The target is a pentapeptide repeat-containing protein from Nostocaceae.

Target sequence: MQNLSNQPVKSAHELKRKYEAGERDFRAAELSKADLQETYLEGVDLSGANLDAAKLSKADLSGANLSGVYLRKANLRGANLSGADLFKDKLVGADLSEADLRGADLRGANLNGANLNAAKYDSYTVFPEDFDPISAKMMQLEE

Starting antibody Fv, numbered sequentially along each chain: VH: QITLKESGPTLVKPTQTLTLTCTFSGFSLELYIFGISWIRQPPGKALEWLASIKLRTGELYNPSLKSRLTVTKDTSKNQVVLTMTNMDPVDTATYYCARVFRRVFDYWGQGTLVTVSS VL: DIQMTQSPSSLSTSVGDRVTITCRASQDIEKFLAWYQQKPGKAPKLLIYDASKLQSGVASRFSGSGSGTDFTFTISSLQPEDVATYFCQQIDSYPTTFGQGTKLEIK

The predicted pose of the binder on its target:
Amino acid sequence: MQNLSNQPVKSAHELKRKYEAGERDFRAAELSKADLQETYLEGVDLSGANLDAAKLSKADLSGANLSGVYLRKANLRGANLSGADLFKDKLVGADLSEADLRGADLRGANLNGANLNAAKYDSYTVFPEDFDPISAKMMQLEE
Amino acid sequence: QITLKESGPTLVKPTQTLTLTCTFSGFSLELYIFGISWIRQPPGKALEWLASIKLRTGELYNPSLKSRLTVTKDTSKNQVVLTMTNMDPVDTATYYCARVFRRVFDYWGQGTLVTVSS
Amino acid sequence: DIQMTQSPSSLSTSVGDRVTITCRASQDIEKFLAWYQQKPGKAPKLLIYDASKLQSGVASRFSGSGSGTDFTFTISSLQPEDVATYFCQQIDSYPTTFGQGTKLEIK
Repeated sequence: MQNLSNQPVKSAHELKRKYEAGERDFRAAELSKADLQETYLEGVDLSGANLDAAKLSKADLSGANLSGVYLRKANLRGANLSGADLFKDKLVGADLSEADLRGADLRGANLNGANLNAAKYDSYTVFPEDFDPISAKMMQLEE
Repeated sequence: QITLKESGPTLVKPTQTLTLTCTFSGFSLELYIFGISWIRQPPGKALEWLASIKLRTGELYNPSLKSRLTVTKDTSKNQVVLTMTNMDPVDTATYYCARVFRRVFDYWGQGTLVTVSS
Repeated sequence: DIQMTQSPSSLSTSVGDRVTITCRASQDIEKFLAWYQQKPGKAPKLLIYDASKLQSGVASRFSGSGSGTDFTFTISSLQPEDVATYFCQQIDSYPTTFGQGTKLEIK
């Protein structure tokens, strides 16, 4: 981190190249509408990034730091978000259907209008206040 | 039973590098939700968070100290190692490792007092 | 960095009394605040998270409330074993930061 005076990543291609080179710090990335479908992004730090309207279906974001990320209207259908830090995320209108949210931290996240149908959760998943995963048609998996 | 224990030197000279090891048991970092954090407390003063590490995410460091800190892990030994360079008498403190879960520290080691003096 | 200011800095009350300690954040942290107890010579113990949620195994006489910038920690009826220093922690932003503590004594 202290060695990273690089400018924020601004494209899916740049992100994928740097990830393959072993880089994991992508804070404040500018990736609105980026095509990241089925991309391996395990354990990345994308905190504070803009991923509004990004295509992230079936992406592997397990263990990622996504705190404070803009994901409005993002397509996260079937994404692996297990253990991800989604603290204070902006997920208005996002499609999280069939996503894996086991162990994810969603405290403070704005899920207004989000689709969570058939998304997976467990006893470690933490939701915003007044959110009901049963009403959202999520699937509780074994603890 | 969840336990954590700090080990390492208790006396360090100015400019030297401190290396502390946290050995933990009763939980696994394989569950991505748990991590290990290092926190210090100078005598009579507030706690100060230093760094955190989880299995698959990168390390997080307190920005005021980031040039001096390195945290590494050895999951096969259930150990996390803190290295802090260029120690100074103002770094005299009790150093704790703790399990971090949901951004809070729910289990702590007993702490180790590290004195920095010539 | 978010500064956490506690008051009072110390407090002496009688067994059975209601104890109130406050913590103020330098900016809005919603409900993302925790309270710890630290007995002399010991590590801190987590009591409350998310401002008001009691950690497992913690006595019900401890409670927390508040949101935004102003938070309150309460011991409903002080017990002898509650002699300790109490700290708040904000978890809203990195670096996570702590209050300077409130030392609680009996009589």

All structures and binding effects here are computed, and would need confirming at the bench.

The first candidate combines heavy R102H with light F32Y. Heavy Arg102 rests on target Val126 and hydrogen-bonds through its backbone to target Arg107; light Phe32 lies against target Phe87, Lys88 and Arg107. With both installed, the binder is predicted to be equivalent, so the start remains our reference, the design to beat. The histidine adds contact with target Asp105 and a hydrogen bond to the Tyr124 backbone, while the tyrosine exchanges target Arg107 for a bond to the Gly108 backbone. These extra bonds bring no evident return.

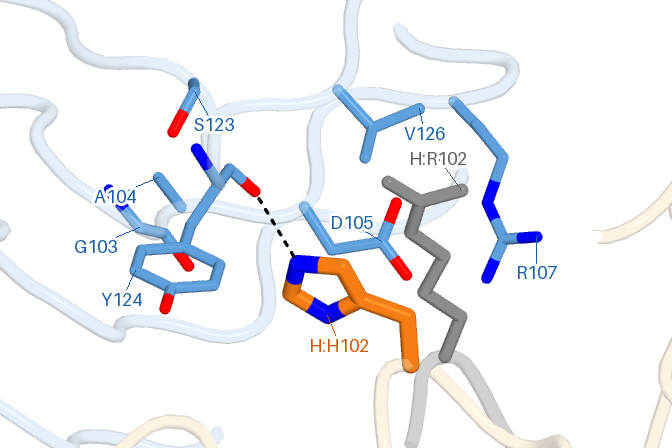
Heavy R102H, old side chain gray and new orange, with target residues including Asp105, Tyr124 and Val126 in blue. Dashes in these pictures mark polar contacts in a single prediction; some don't hold up in repeat predictions, and the text doesn't count them.

Next come heavy Y32A and F34E in CDR-H1, where the tyrosine covers target Ser62 and Gly83 and the phenylalanine grazes target Tyr124. The modelled complex appears less stable than the reference. Alanine only skims the surface, and glutamate finds no lasting partner. Replacing a hydrophobic ring with a charge may unsettle the loop, though either mutation could contribute.

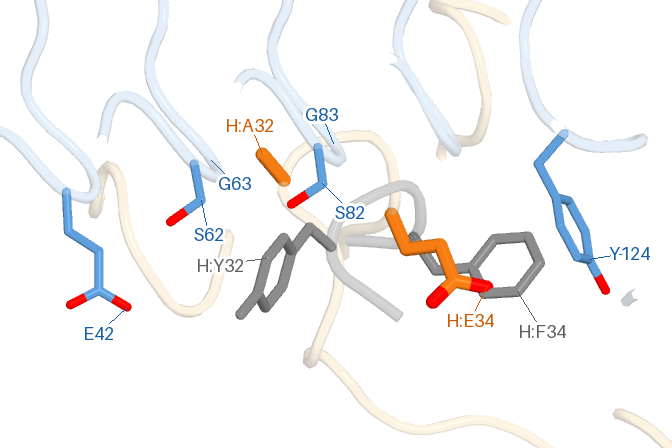
Heavy Y32A and F34E, with target Ser62, Gly83 and Tyr124.

Heavy R56Y with light F32R replaces the CDR-H2 arginine salt-bridged to target Glu42 and the CDR-L1 ring beside target Phe87 and Lys88. Predicted affinity turns out much lower. The tyrosine hardly reaches Glu42, and light Arg32, although still packed, puts positive charge next to target Lys88. Repulsion there probably compounds the loss.

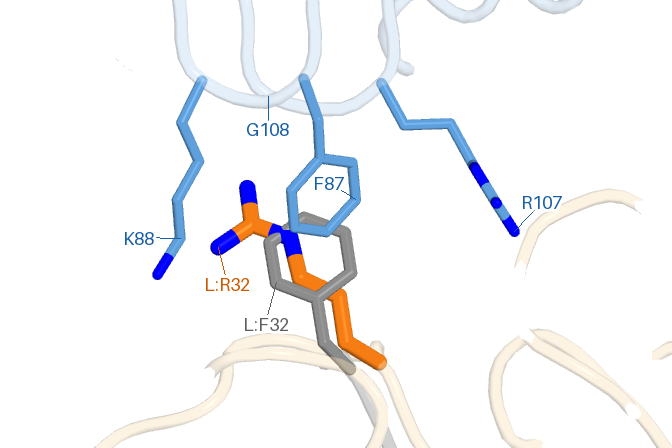
Light F32R beside target Phe87, Lys88 and Arg107.

Heavy T57G removes a CDR-H2 side chain lying on target Gly63 and Ala64, and comes with heavy R102H in CDR-H3. The pair is expected to make a superior binder, and becomes the reference. Heavy His102 again engages target Asp105 and the Tyr124 backbone. The glycine touches little, but heavy Lys54 now bonds to the target Gly83 backbone and heavy Tyr32 reaches target Arg102 and Gly103, while light Lys31 loses its bridge to target Glu129. Removing the threonine may let the loops settle closer, but neither mutation is tested alone.

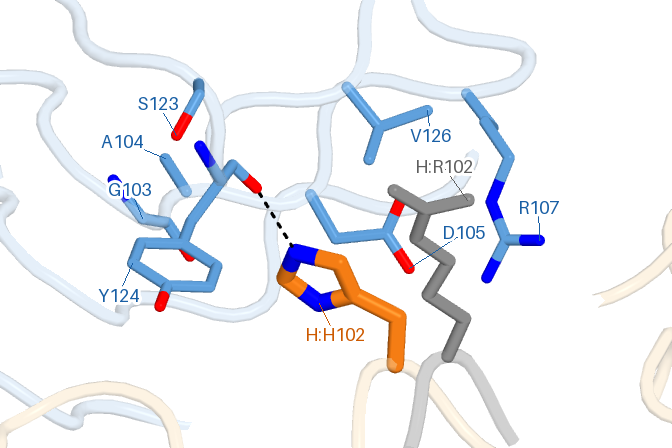
Heavy R102H among target Asp105, Arg107, Tyr124 and Val126.

On this background, heavy L60I alters a leucine just brushing target Asp45 and Asn65, and light F32Y revisits the ring on target Phe87 and Lys88. The computed complex appears about as stable as the reference, which stays. Isoleucine is just as peripheral, and the tyrosine again trades target Arg107 for a bond to the Gly108 backbone, plausibly an even exchange.

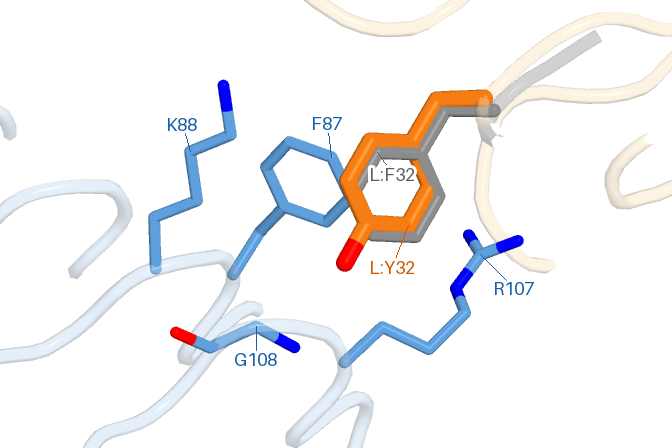
Light F32Y with target Phe87, Lys88, Arg107 and Gly108.

Light F32Y is then paired with heavy Y32E. Heavy Tyr32 currently spans target Ser82, Gly83, Arg102 and Gly103 and hydrogen-bonds to Asp122. Predicted affinity is essentially unchanged. The glutamate makes only glancing contacts, while light Tyr32 keeps the phenylalanine's partners. The heavy-chain ring seems to matter less than its footprint suggests.

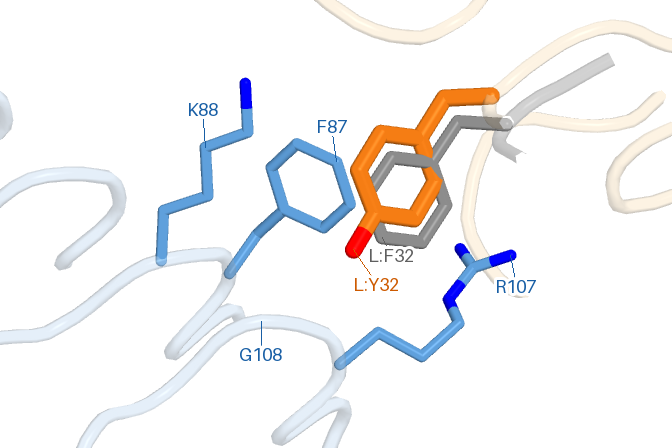
Light F32Y next to target Phe87, Lys88 and Arg107.

Heavy R56Y and F101W change the arginine paired with target Glu42 and a CDR-H3 ring resting on target Tyr124. With these installed, the model gives an inferior binder. Both new rings make only marginal contact, although heavy Leu31 picks up target Tyr124. Perhaps these bulky replacements cannot seat properly.

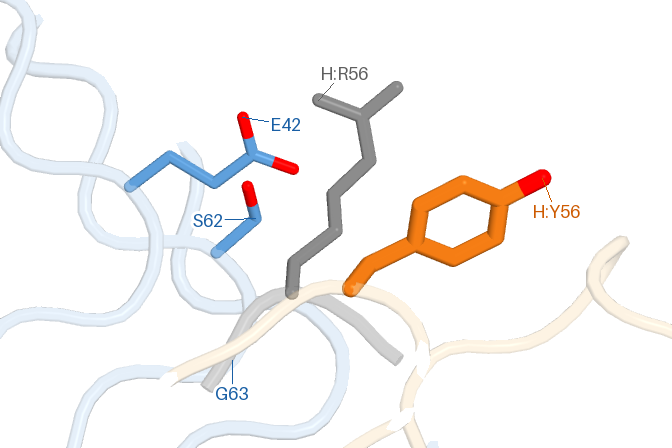
Heavy R56Y near target Glu42, Ser62 and Gly63.

The next candidate carries heavy H102A and R103F. The histidine contacts target Asp105, Arg107, Tyr124 and Val126; the arginine bridges to target Asp85 and leans on Phe87. The predicted complex appears far less stable than the reference. Alanine retains only the backbone bond to target Arg107, which needs no side chain, and phenylalanine holds on to nothing. Stripping two adjacent polar anchors likely explains the drop.

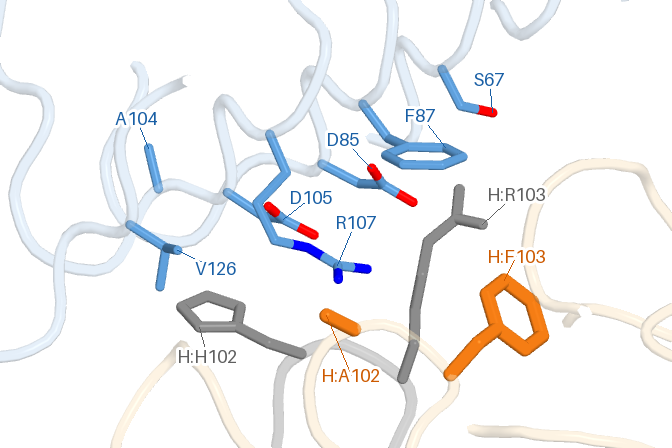
Heavy H102A and R103F, with target Asp85, Phe87, Asp105 and Val126.

Heavy H102Y changes the same histidine, alongside light D50I, which replaces the CDR-L2 aspartate paired with target Arg107. Computed affinity comes out much lower. Tyrosine preserves both hydrogen bonds and the contact with target Val126 but loses Asp105, and isoleucine scarcely meets target Arg107. I suspect the broken salt bridge, though the larger ring may also cost something.

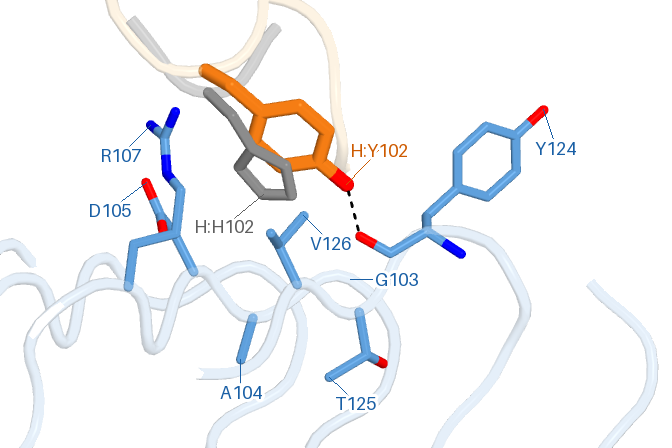
Heavy H102Y among target Asp105, Arg107, Tyr124 and Val126.

Heavy R56N and light D92S replace the salt-bridge partners of target Glu42 and Lys88, respectively. The binder is expected to prove equivalent. Asparagine still sits against Glu42, and the CDR-L3 serine hydrogen-bonds to Lys88 through both backbone and side chain. Neutral polar groups can apparently stand in for these charges.

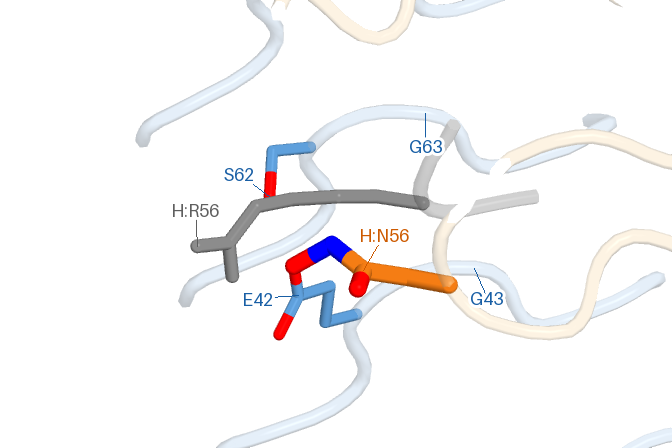
Heavy R56N beside target Glu42 and Gly43.

Heavy F34L and H102D alter two residues that meet target Tyr124, one by packing and the other by bonding to its backbone. The modelled complex appears far less stable than the reference. No reliable binding geometry emerges, so there are no new contacts to read. An aspartate close to target Asp105 could be repelled, but that is conjecture.

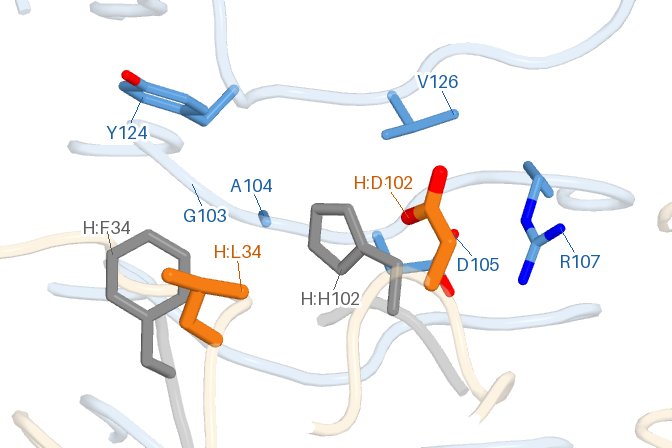
Heavy H102D and F34L, with target Asp105, Tyr124 and Val126.

Heavy I33Y enlarges a residue lying on target Gly103 and Tyr124, while light D50E lengthens the partner of target Arg107. Predicted affinity stays about the same. Tyrosine keeps that packing and adds a hydrogen bond to target Asp122, and glutamate preserves the salt bridge. Heavy Tyr32 slips off target Arg102 and Gly103, possibly offsetting the gain.

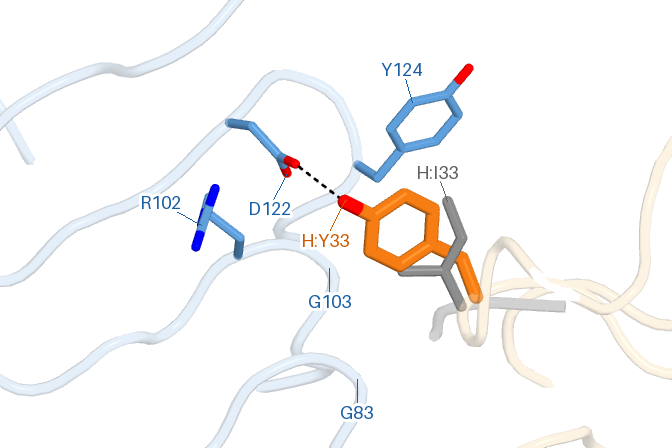
Heavy I33Y near target Gly103, Asp122 and Tyr124.

Heavy Y32A and F101L remove the rings over target Ser82 and Gly83 and against target Tyr124, respectively. With both in place, the prediction is for an equivalent binder. Alanine makes little contact, again suggesting that this tyrosine is dispensable, and leucine seems to supply enough hydrophobic surface to hold target Tyr124.

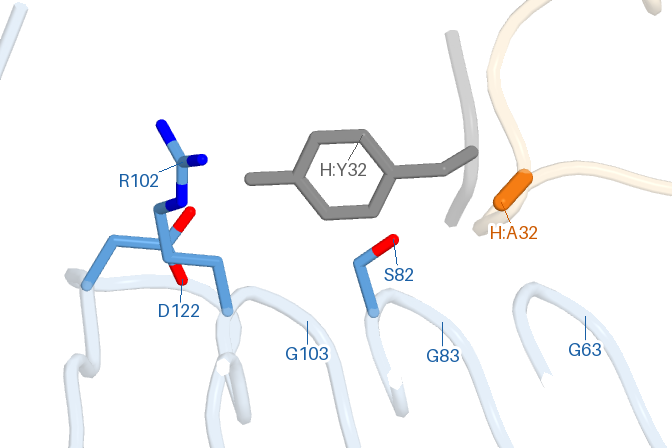
Heavy Y32A with target Ser82, Gly83, Arg102 and Gly103.

Heavy I33G deletes the side chain on target Gly103 and Tyr124, accompanied by light F32Y over target Phe87, Lys88 and Arg107. The computed complex appears more stable than the reference, and this candidate takes its place. Glycine only grazes target Gly83 and Gly103, and light Tyr32 keeps target Phe87 and Lys88. Heavy Leu60 settles onto target Asn65, while heavy Arg56 loses its salt bridge. Light F32Y brings no gain in its other pairings, which hints that the glycine lets CDR-H1 relax; the contacts alone do not explain the improvement.

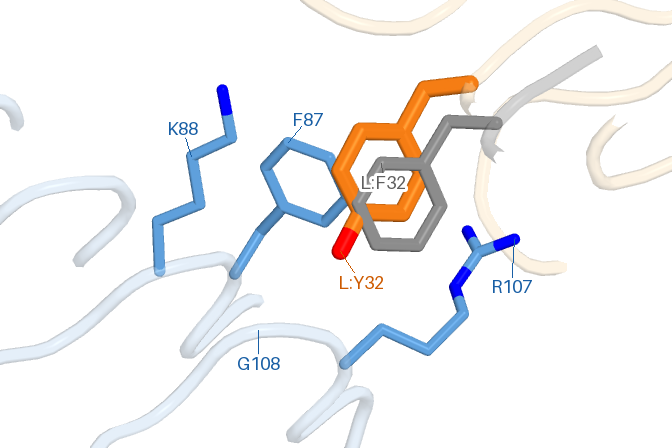
Light F32Y alongside target Phe87, Lys88 and Arg107.

From there, heavy R56D and R103S replace one arginine now just brushing target Ser62 and Gly63, and another still holding target Asp85 and Phe87. Predicted affinity turns out much lower. Aspartate hovers near target Glu42, serine has no persistent contact, and heavy Leu60 leaves target Asn65. Losing heavy Arg103 is the likelier cause, although an acid near Glu42 may add to it.

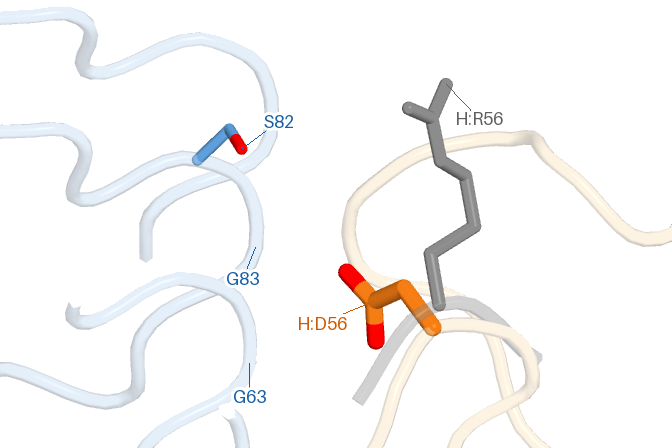
Heavy R56D near target Gly63, Ser82 and Gly83.

The best design overall carries heavy I33G, T57G and R102H with light F32Y. It is predicted to bind far better than the start, with a confidently modelled interface.

Final sequence: VH: QITLKESGPTLVKPTQTLTLTCTFSGFSLELYGFGISWIRQPPGKALEWLASIKLRGGELYNPSLKSRLTVTKDTSKNQVVLTMTNMDPVDTATYYCARVFHRVFDYWGQGTLVTVSS VL: DIQMTQSPSSLSTSVGDRVTITCRASQDIEKYLAWYQQKPGKAPKLLIYDASKLQSGVASRFSGSGSGTDFTFTISSLQPEDVATYFCQQIDSYPTTFGQGTKLEIK

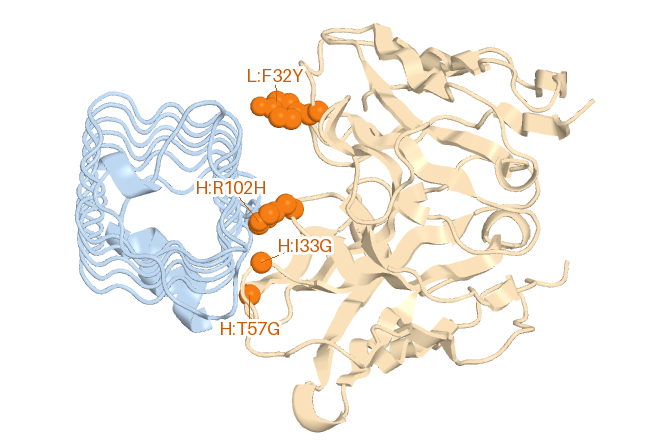
The final complex, target pale blue and binder pale orange, with side chains that differ from the start as orange spheres.

The predictions favor a binder anchored on this target's loops through CDR-H3, with histidine at heavy 102 against target Asp105, Tyr124 and Val126, and arginine at heavy 103 against target Asp85 and Phe87. They also favor either acid at light 50 for target Arg107, phenylalanine or tyrosine at light 32, and aspartate or serine at light 92 for target Lys88. Target Tyr124 suits hydrophobic neighbors: phenylalanine at heavy 34, and phenylalanine or leucine at heavy 101. Glycines at heavy 33 and 57 accompany the predicted gains, while heavy 32 is permissive.

Since mutations come in pairs, these preferences are inferred. With that caution, the models argue against removing the partners of target Asp85 or Arg107, placing like charges near target Lys88 or Asp105, and introducing glutamate at heavy 34, tyrosine at heavy 56 or tryptophan at heavy 101.